# Designing a minibinder for the endopeptidase HyCI

The target is hydrogenase 3 maturation endopeptidase HyCI from Candidatus Acetothermia bacterium.

Target sequence: MKVLLGIGNPLARDDGVGVWVAENFRKKGWFSFPARQAPENVIGKIARIRPVLLVAVDAVEMGLEPGEFRRLLPERDRGLWGSTHSLPLWALLKRCVPPSGTIVFLGIQPKDLSLGEGLSPEVEAGARRLLRLLLREELNAIPQLEPEEGE

Starting binder: DPYVSFNSDNFEAIVELDKPAAKKLMSALEDFDGYEVEISSSDGSSRIRLKPLTQEDYDKLADRLIDYFRSQ

In silico complex, binder last:
């Protein structure tokens, strides 16, 4: 079984992009978690699933054009993951996946983080491109963040 | 294989699977109370929206669904 986790705050514009992706993702063999609130309840359910693959999507400040998305490496890019959220959700997420399982972290570059609902046009377009890749399970087509891009 | 969406914010689970599997699932949940259910069907598939009224019933339902699909 596979899991898609969308993280963020839909009441802060583009900070809701991970939730938007999870709400619009529908694929057989997957569990989807649009997670707006405290991750402990969501983490417990994901751990109960024992997924072979966990894909986590979040808004991440990467210094890219709005709506660009990248695959992030846990140890190298750790400082970027908290740029729009408090605390290291990735440490919690690592505990959800059995040793034989795979976790993939995806960041989408936000534009507008002001109070309000709805994605900016650029971020929505990026989220739709990412969604198409996820529905086709083309994870290797998602570019990895280059060392110079995130610095 | 089913699709399942869990939204704990509004106590909602959505299950999408073929019609025979949906019928089997609903039979397996028949002893579970305290939720609203909406079922829609098209093209041999069913979409089941399960909406418990409390956090406690949502947690039980979500655990029940996870355990059910892990055993299939």
């Amino acid at each position: 079984m596979k899991v898609l986790l969308g993280i963020g705050n839909p009441l802060a514009r583009d900070d809701g992009v991970g939730v938007w992706v999870a709400e619009n993702f529908r694929k057989k063999g997957w569990f989807s978690f649009p997670a707006r609130q405290a991750p402990e309840n969501v983490i417990g359910k994901i751990a109960r699933i024992r997924p072979v693959l966990l894909v986590a999507v979040d808004a991440v400040e990467m210094g890219l054009e709005p709506g660009e998305f990248r695959r992030l490496l846990p140890e190298r890019d750790r400082g970027l993951w908290g740029s729009t959220h408090s605390l290291p959700l990735w440490a919690l997420l690592k505990r959800c996946v059995p040793p034989s399982g795979t976790i993939v972290f995806l960041g989408i570059q936000p534009k507008d983080l002001s109070l309000g609902e709805g994605l900016s046009p650029e971020v929505e377009a990026g989220a739709r491109r990412l969604l198409r890749l996820l529905l086709r399970e083309e994870l290797n087509a998602i570019p990895q963040l280059e060392p110079e891009e995130g610095e | 294989d089913p699709y399942v969406s869990f939204n704990s914010d509004n106590f909602e689970a959505i299950v999408e699977l073929d019609k025979p599997a949906a019928k089997k699932l609903m039979s397996a949940l028949e002893d579970f109370d305290g939720y609203e259910v909406e079922i829609s069907s098209s093209d041999g598939s069913s979409r089941i929206r399960l909406k418990p009224l409390t956090q406690e019933d949502y947690d039980k339902l979500a655990d029940r669904l996870i355990d059910y699909f892990r055993s299939q």

Every structure and binding outcome here is predicted by computation rather than measured.

## 1. D1N/F6Y/I66L

Q: Binder D1 rests on target G29, binder F6 pairs backbones with target S32 and touches F31 and F33, and binder I66 lies against target K45, R48 and I49. What does D1N/F6Y/I66L do?

A: It scores far below the starting design, which remains the running best. The model cannot place it confidently. An added hydroxyl or a reshaped side chain may fit these greasy contacts poorly, but no substitution is isolated.

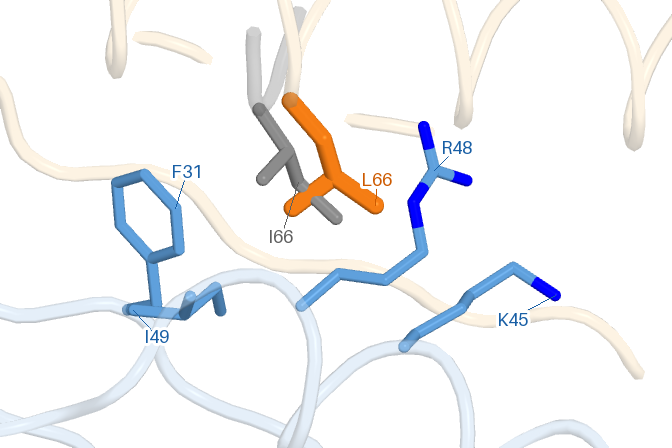
I66L beside target F31, K45, R48 and I49, with the old side chain gray, the new one orange and target residues blue. The close-ups each come from a single predicted structure, whose polar contacts are dashed; only those that persist from model to model count as bonds in the text.

## 2. D9E/R70D

Q: Binder D9 forms a salt bridge with target R36. Binder R70 hydrogen-bonds to the target's R48 backbone and touches I49 and the like-charged R50. How does D9E/R70D fare?

A: By the model, it is less likely to bind than the running best. Binder D70 bridges to target R50 and binder F69 meets target F31, but R70's contacts vanish and E9 touches R36 without a salt bridge. The losses apparently outweigh the gains.

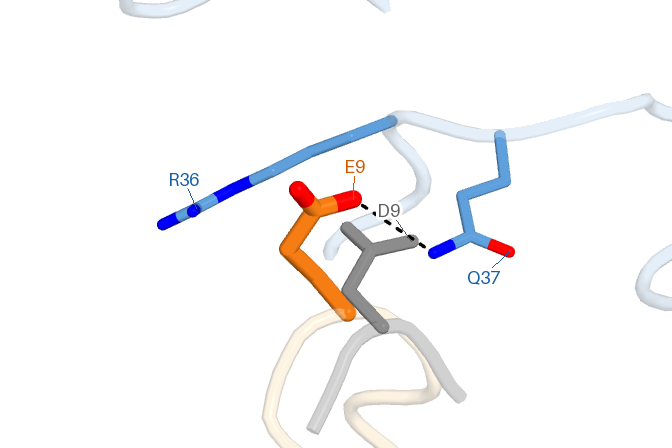
D9E beside target R36 and Q37.

## 3. D1L/I66T

Q: What happens with D1L/I66T, which changes the binder residue on target G29 and the one against target K45, R48 and I49?

A: The variant scores far below the running best, with no reliable binding arrangement. Threonine is smaller and more polar than isoleucine and may cover that patch poorly, though D1L could also be responsible.

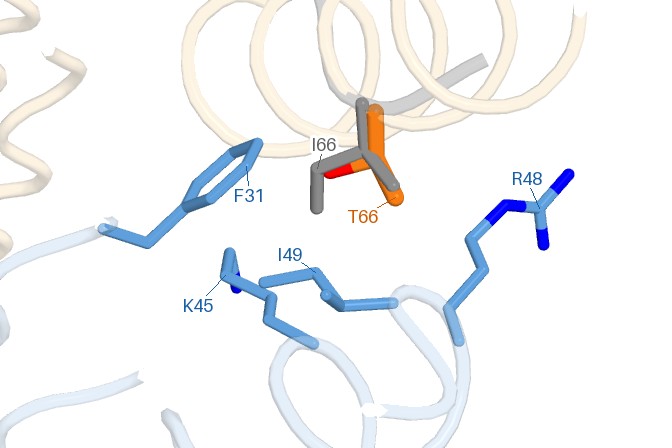
I66T beside target F31, K45, R48 and I49.

## 4. E16R/I66V

Q: Binder E16 makes a salt bridge with target R26, while binder I66 covers target K45, R48 and I49. Where does E16R/I66V rank?

A: It is far less likely to bind, by the model, and its placement is uncertain. Arginine would face a like charge at target R26, and valine offers less nonpolar surface. Either could matter.

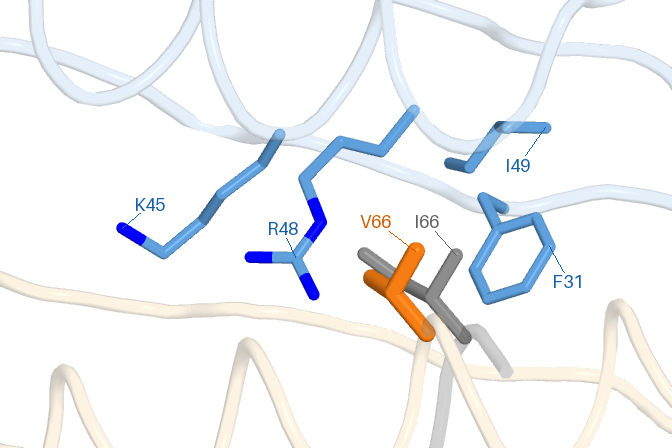
I66V beside target F31, K45, R48 and I49.

## 5. N7E

Q: Binder N7, on the first strand, touches target P34 and hydrogen-bonds to R36. What does N7E alone do?

A: It scores far below the running best. Binder E7 still touches target P34, but loses R36 and lies near the negative E23. Binder D59 also loses its backbone hydrogen bond to target K45. Glutamate's length probably leaves its charge near a repelling neighbor without a compensating partner.

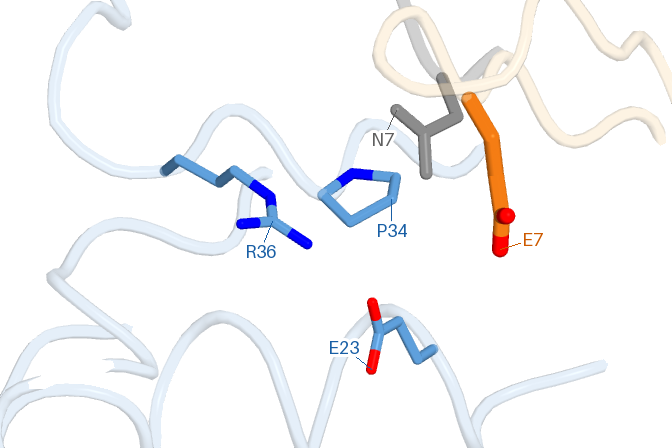
N7E beside target E23, P34 and R36.

## 6. D9E/D67S

Q: Binder D9 and D67 form salt bridges with target R36 and R48, respectively. How does D9E/D67S compare?

A: The model finds it less likely to bind than the running best. Both bridges disappear: E9 merely touches target R36, and S67 has no lasting contact. Binder F69 gains target F31, while binder D59 loses its hydrogen bond to target K45. Both D9E variants lack the R36 bridge, suggesting that the shorter aspartate fits better.

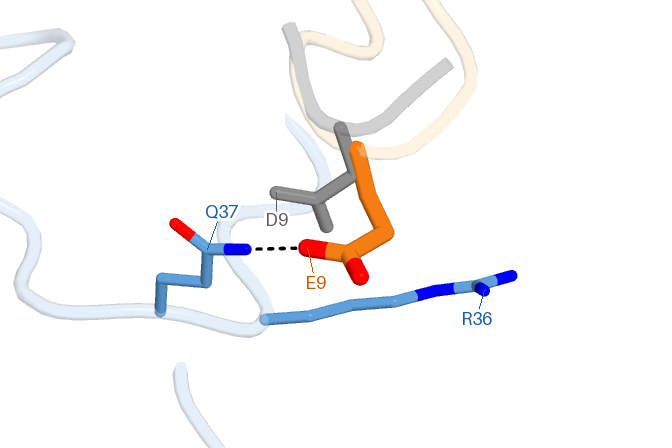
D9E next to target R36 and Q37.

## 7. S5G/F6R/E16M

Q: Binder S5 grazes target S32 and P34, binder F6 sits on target F31 and F33, and binder E16 pairs with target R26. What follows from S5G/F6R/E16M?

A: The variant scores far below the running best, and no trustworthy complex emerges. Glycine may loosen the strand, arginine brings charge to an aromatic patch, and methionine cannot form a salt bridge. Their effects cannot be separated.

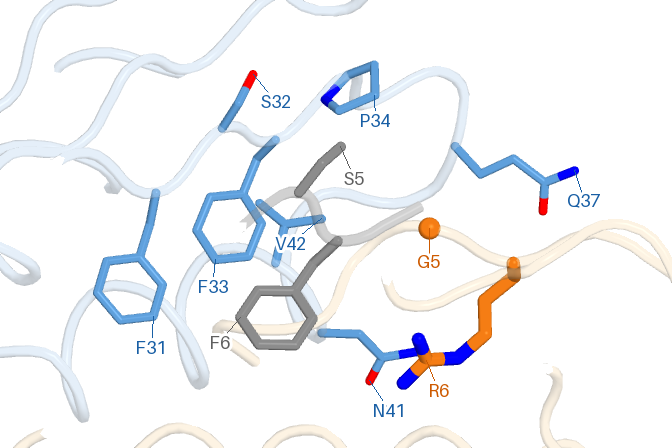
F6R and S5G, overlaid on the earlier design's pose, near target F31, S32, F33 and P34.

## 8. Y3F

Q: Binder Y3 hydrogen-bonds to the target's F25 backbone and lies against F25, R26, K27 and S32. What does removing its hydroxyl through Y3F do?

A: The variant is more likely to bind, by the model, so it becomes the running best and F3 carries forward. The hydrogen bond goes, but the ring keeps its neighbors and adds target W30. This pocket seems to value nonpolar packing over the hydroxyl's bond.

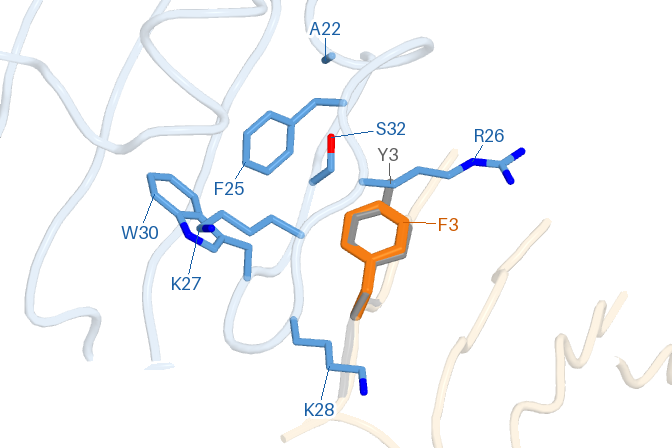
Y3F among target F25, R26, K27, W30 and S32.

## 9. F3L/F6Y/D67N

Q: Binder F3 occupies the pocket by target F25 and W30, binder F6 touches target F31 and F33, and binder D67 pairs with target R48. How does F3L/F6Y/D67N do?

A: It scores far below the running best and cannot be positioned with confidence. Losing a ring, adding a hydroxyl and removing a charge are all plausible causes. F6Y again accompanies a steep drop, though never alone.

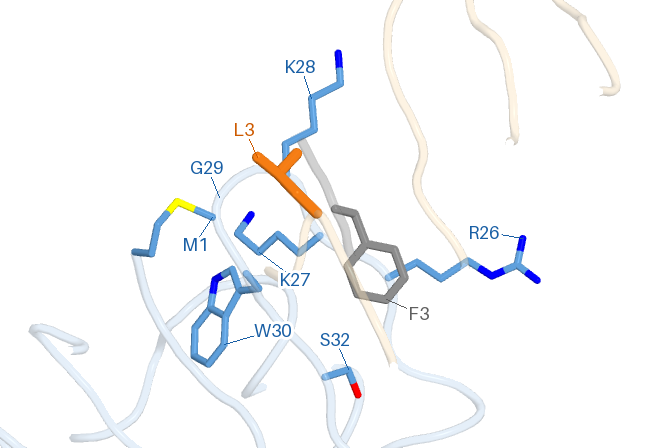
F3L, overlaid on the earlier design's pose, near target R26, K27, W30 and S32.

## 10. P2E/F3D

Q: Binder P2 touches target M1 and shares a backbone hydrogen bond with G29, while binder F3 fills the pocket by target W30. What about P2E/F3D?

A: By the model, binding is far less likely, and the complex is uncertain. Although target R26 and K27 are positive, aspartate probably cannot replace the ring's packing. P2E may contribute too.

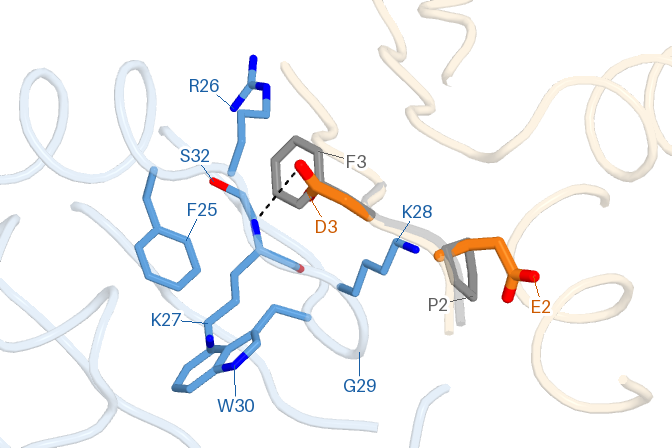
F3D and P2E near target F25, R26, K27, G29 and W30.

## 11. V4Y/E16W/D63W

Q: Binder V4 pairs backbones with target W30 and S32 and touches F31. Binder E16 bridges to target R26, and binder D63 to target K45 and R48. What does V4Y/E16W/D63W yield?

A: This variant scores far below the running best, without a dependable placement. The large rings may crowd the interface, and tryptophan cannot keep the salt bridges.

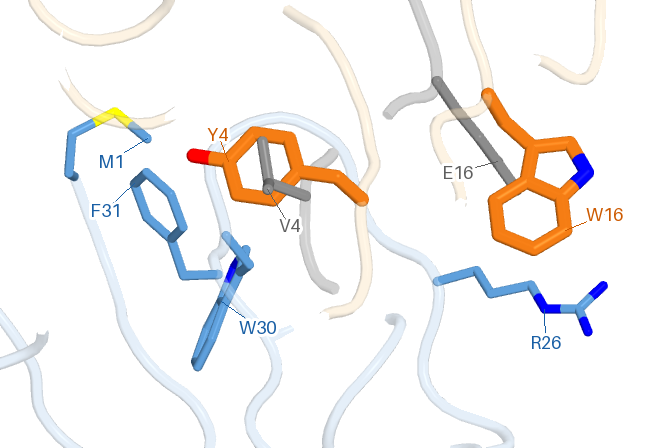
V4Y and E16W near target M1, R26, W30 and F31.

## 12. D1R/F3L/V4K

Q: Binder D1 now touches target K28 and G29, binder F3 lies by target F25 and W30, and binder V4 meets target F31. How does D1R/F3L/V4K fare?

A: The model rates it far less likely to bind and settles on no clear arrangement. Added positive charges may be unwelcome along this already basic edge, and leucine may underfill the ring's pocket.

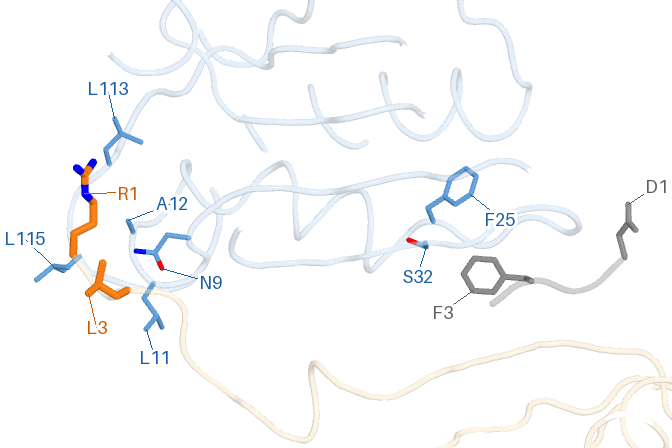
F3L and D1R, overlaid on the earlier design's pose, with target residues including F25 and S32.

## 13. F6L/N7D

Q: Binder F6 touches target F31 and F33 and pairs backbones with S32. In the running best, binder N7 touches only target P34. What does F6L/N7D do?

A: It scores above the running best and replaces it, carrying both substitutions forward. L6 retains F6's contacts, D7 keeps P34 and forms a salt bridge with target R36, and binder I66 gains target F31. Like E7 earlier, D7 lies near target E23, but its bridge may offset the repulsion. Leucine may also help, so neither substitution gets sole credit.

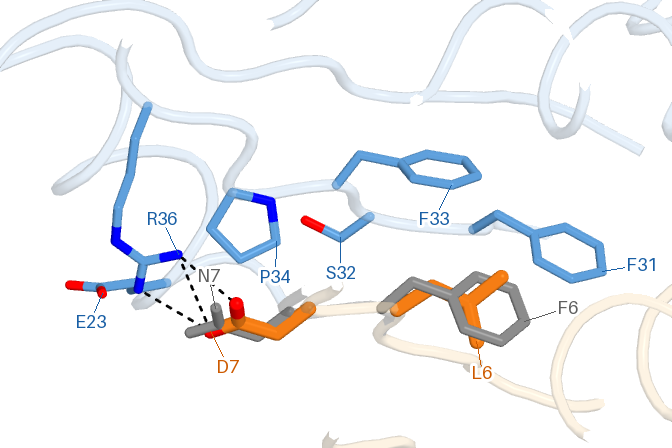
F6L and N7D beside target E23, F31, F33, P34 and R36.

## 14. P2A

Q: Binder P2 shares a backbone hydrogen bond with target G29. What does P2A change?

A: It scores about level with the running best, which stays. A2 keeps the bond, while binder D1 loses contact with target G29. The backbone seems to matter more here than the proline ring.

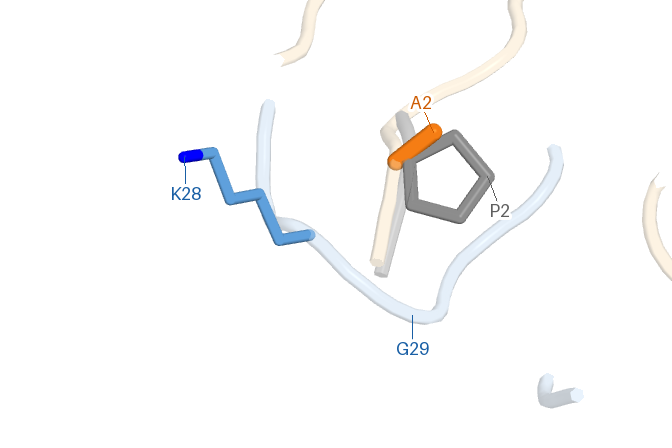
P2A beside target K28 and G29.

## 15. D7F/E16D/F69H

Q: Binder D7 and E16 pair with target R36 and R26, respectively, and binder F69 brushes target M1 and F31. Where does D7F/E16D/F69H land?

A: It lands far below the running best in score, with no confidently modelled complex. Phenylalanine cannot form the R36 bridge, and the shorter D16 may not reach R26. Histidine's part is unknown.

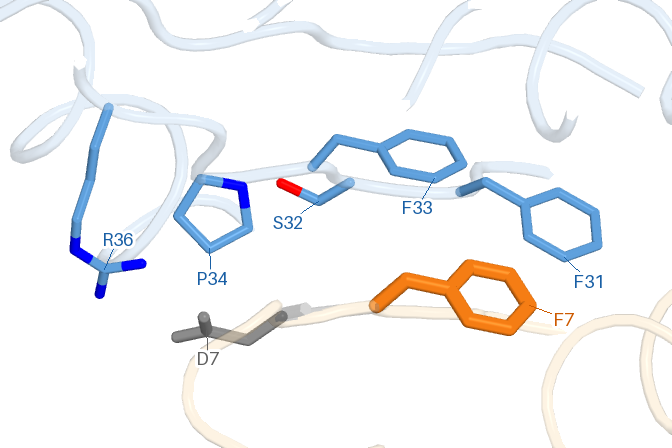
D7F, overlaid on the earlier design's pose, near target F33, P34 and R36.

## 16. F69L

Q: Binder F69 only lightly touches target M1 and F31. What does F69L do by itself?

A: The variant is about as likely to bind, by the model, and the running best keeps F69. Leucine still grazes target F31, suggesting that this marginal contact does not need a ring.

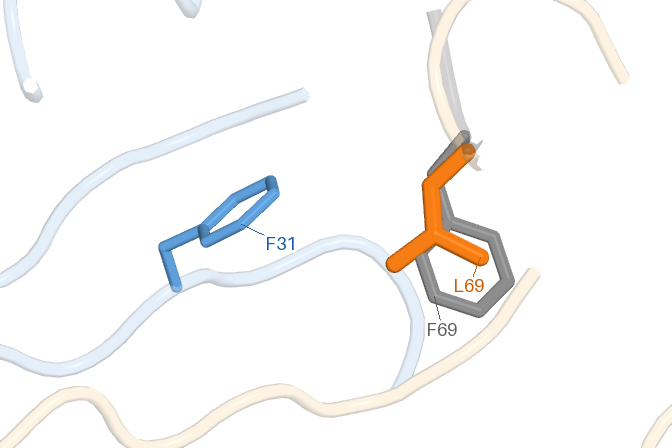
F69L beside target F31.

## 17. P2A/S5R/S45E

Q: Binder P2 pairs backbones with target G29, binder S5 skims target S32 and P34, and binder S45 has no persistent contact. How does P2A/S5R/S45E compare?

A: It scores above the running best, and all three substitutions are kept. Binder R5 hydrogen-bonds to the backbones of target A22, E23 and F25 and lies against E23, S32 and P34. Binder E45 bridges to target K28. Binder D9 gains a hydrogen bond to the target's R36 backbone, and binder F69 settles on target F31. A2 keeps the G29 bond, while binder D1 loses that neighbor. Since P2A alone changes little, the gain probably comes from S5R, S45E or both.

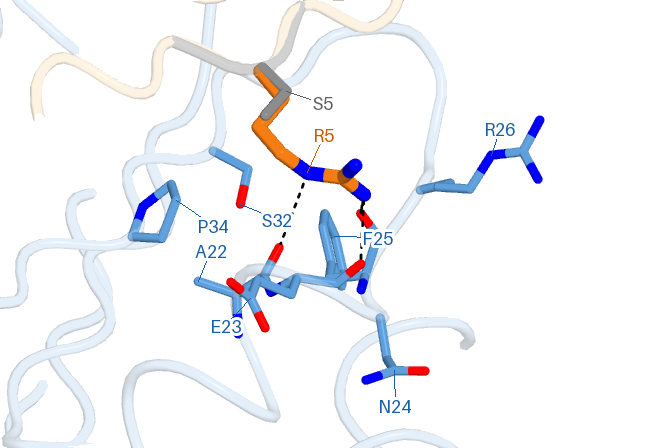
S5R beside target A22, E23, F25, S32 and P34.

## The overall best and what the predictions favor

The best design carries P2A/Y3F/S5R/F6L/N7D/S45E. It scores far above the start, with a confidently predicted interface.

Final binder: DAFVRLDSDNFEAIVELDKPAAKKLMSALEDFDGYEVEISSSDGESRIRLKPLTQEDYDKLADRLIDYFRSQ

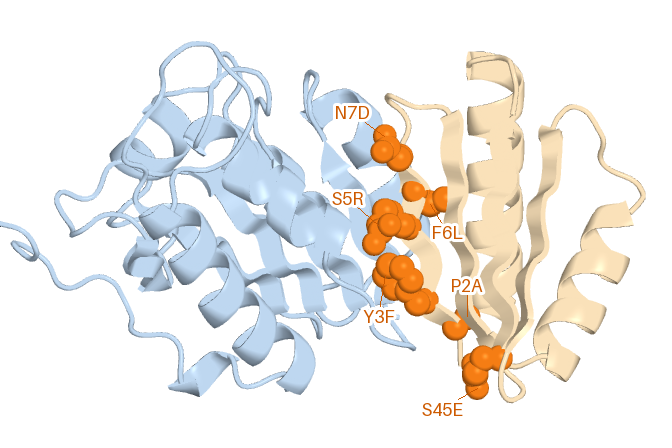
The whole final complex, with the target pale blue, the binder pale orange and side chains that differ from the start as orange spheres.

The predictions favor a binder strand that pairs backbones with target G29, W30 and S32. Along it, they favor phenylalanine at binder position 3, by target F25 and W30, and nonpolar V4 and L6 against target F31. Binder R5 reaches exposed target backbone around E23, and short acids at binder positions 7 and 9 meet target R36.

Elsewhere, acids complement the target's positive charges: binder E16 meets R26, binder E45 meets K28, and binder D59, D63 and D67 meet K45 or R48. Binder I66 covers target F31 and I49, and binder R70 bonds to the target's R48 backbone. Binder position 2 tolerates alanine, and position 69 leucine.

The clearest substitution to avoid is glutamate at binder position 7. Evidence from combined substitutions also argues against lengthening binder D9, removing the acidic partners, losing the ring at position 3, replacing I66, or putting tyrosine or positive charge at positions 4 and 6.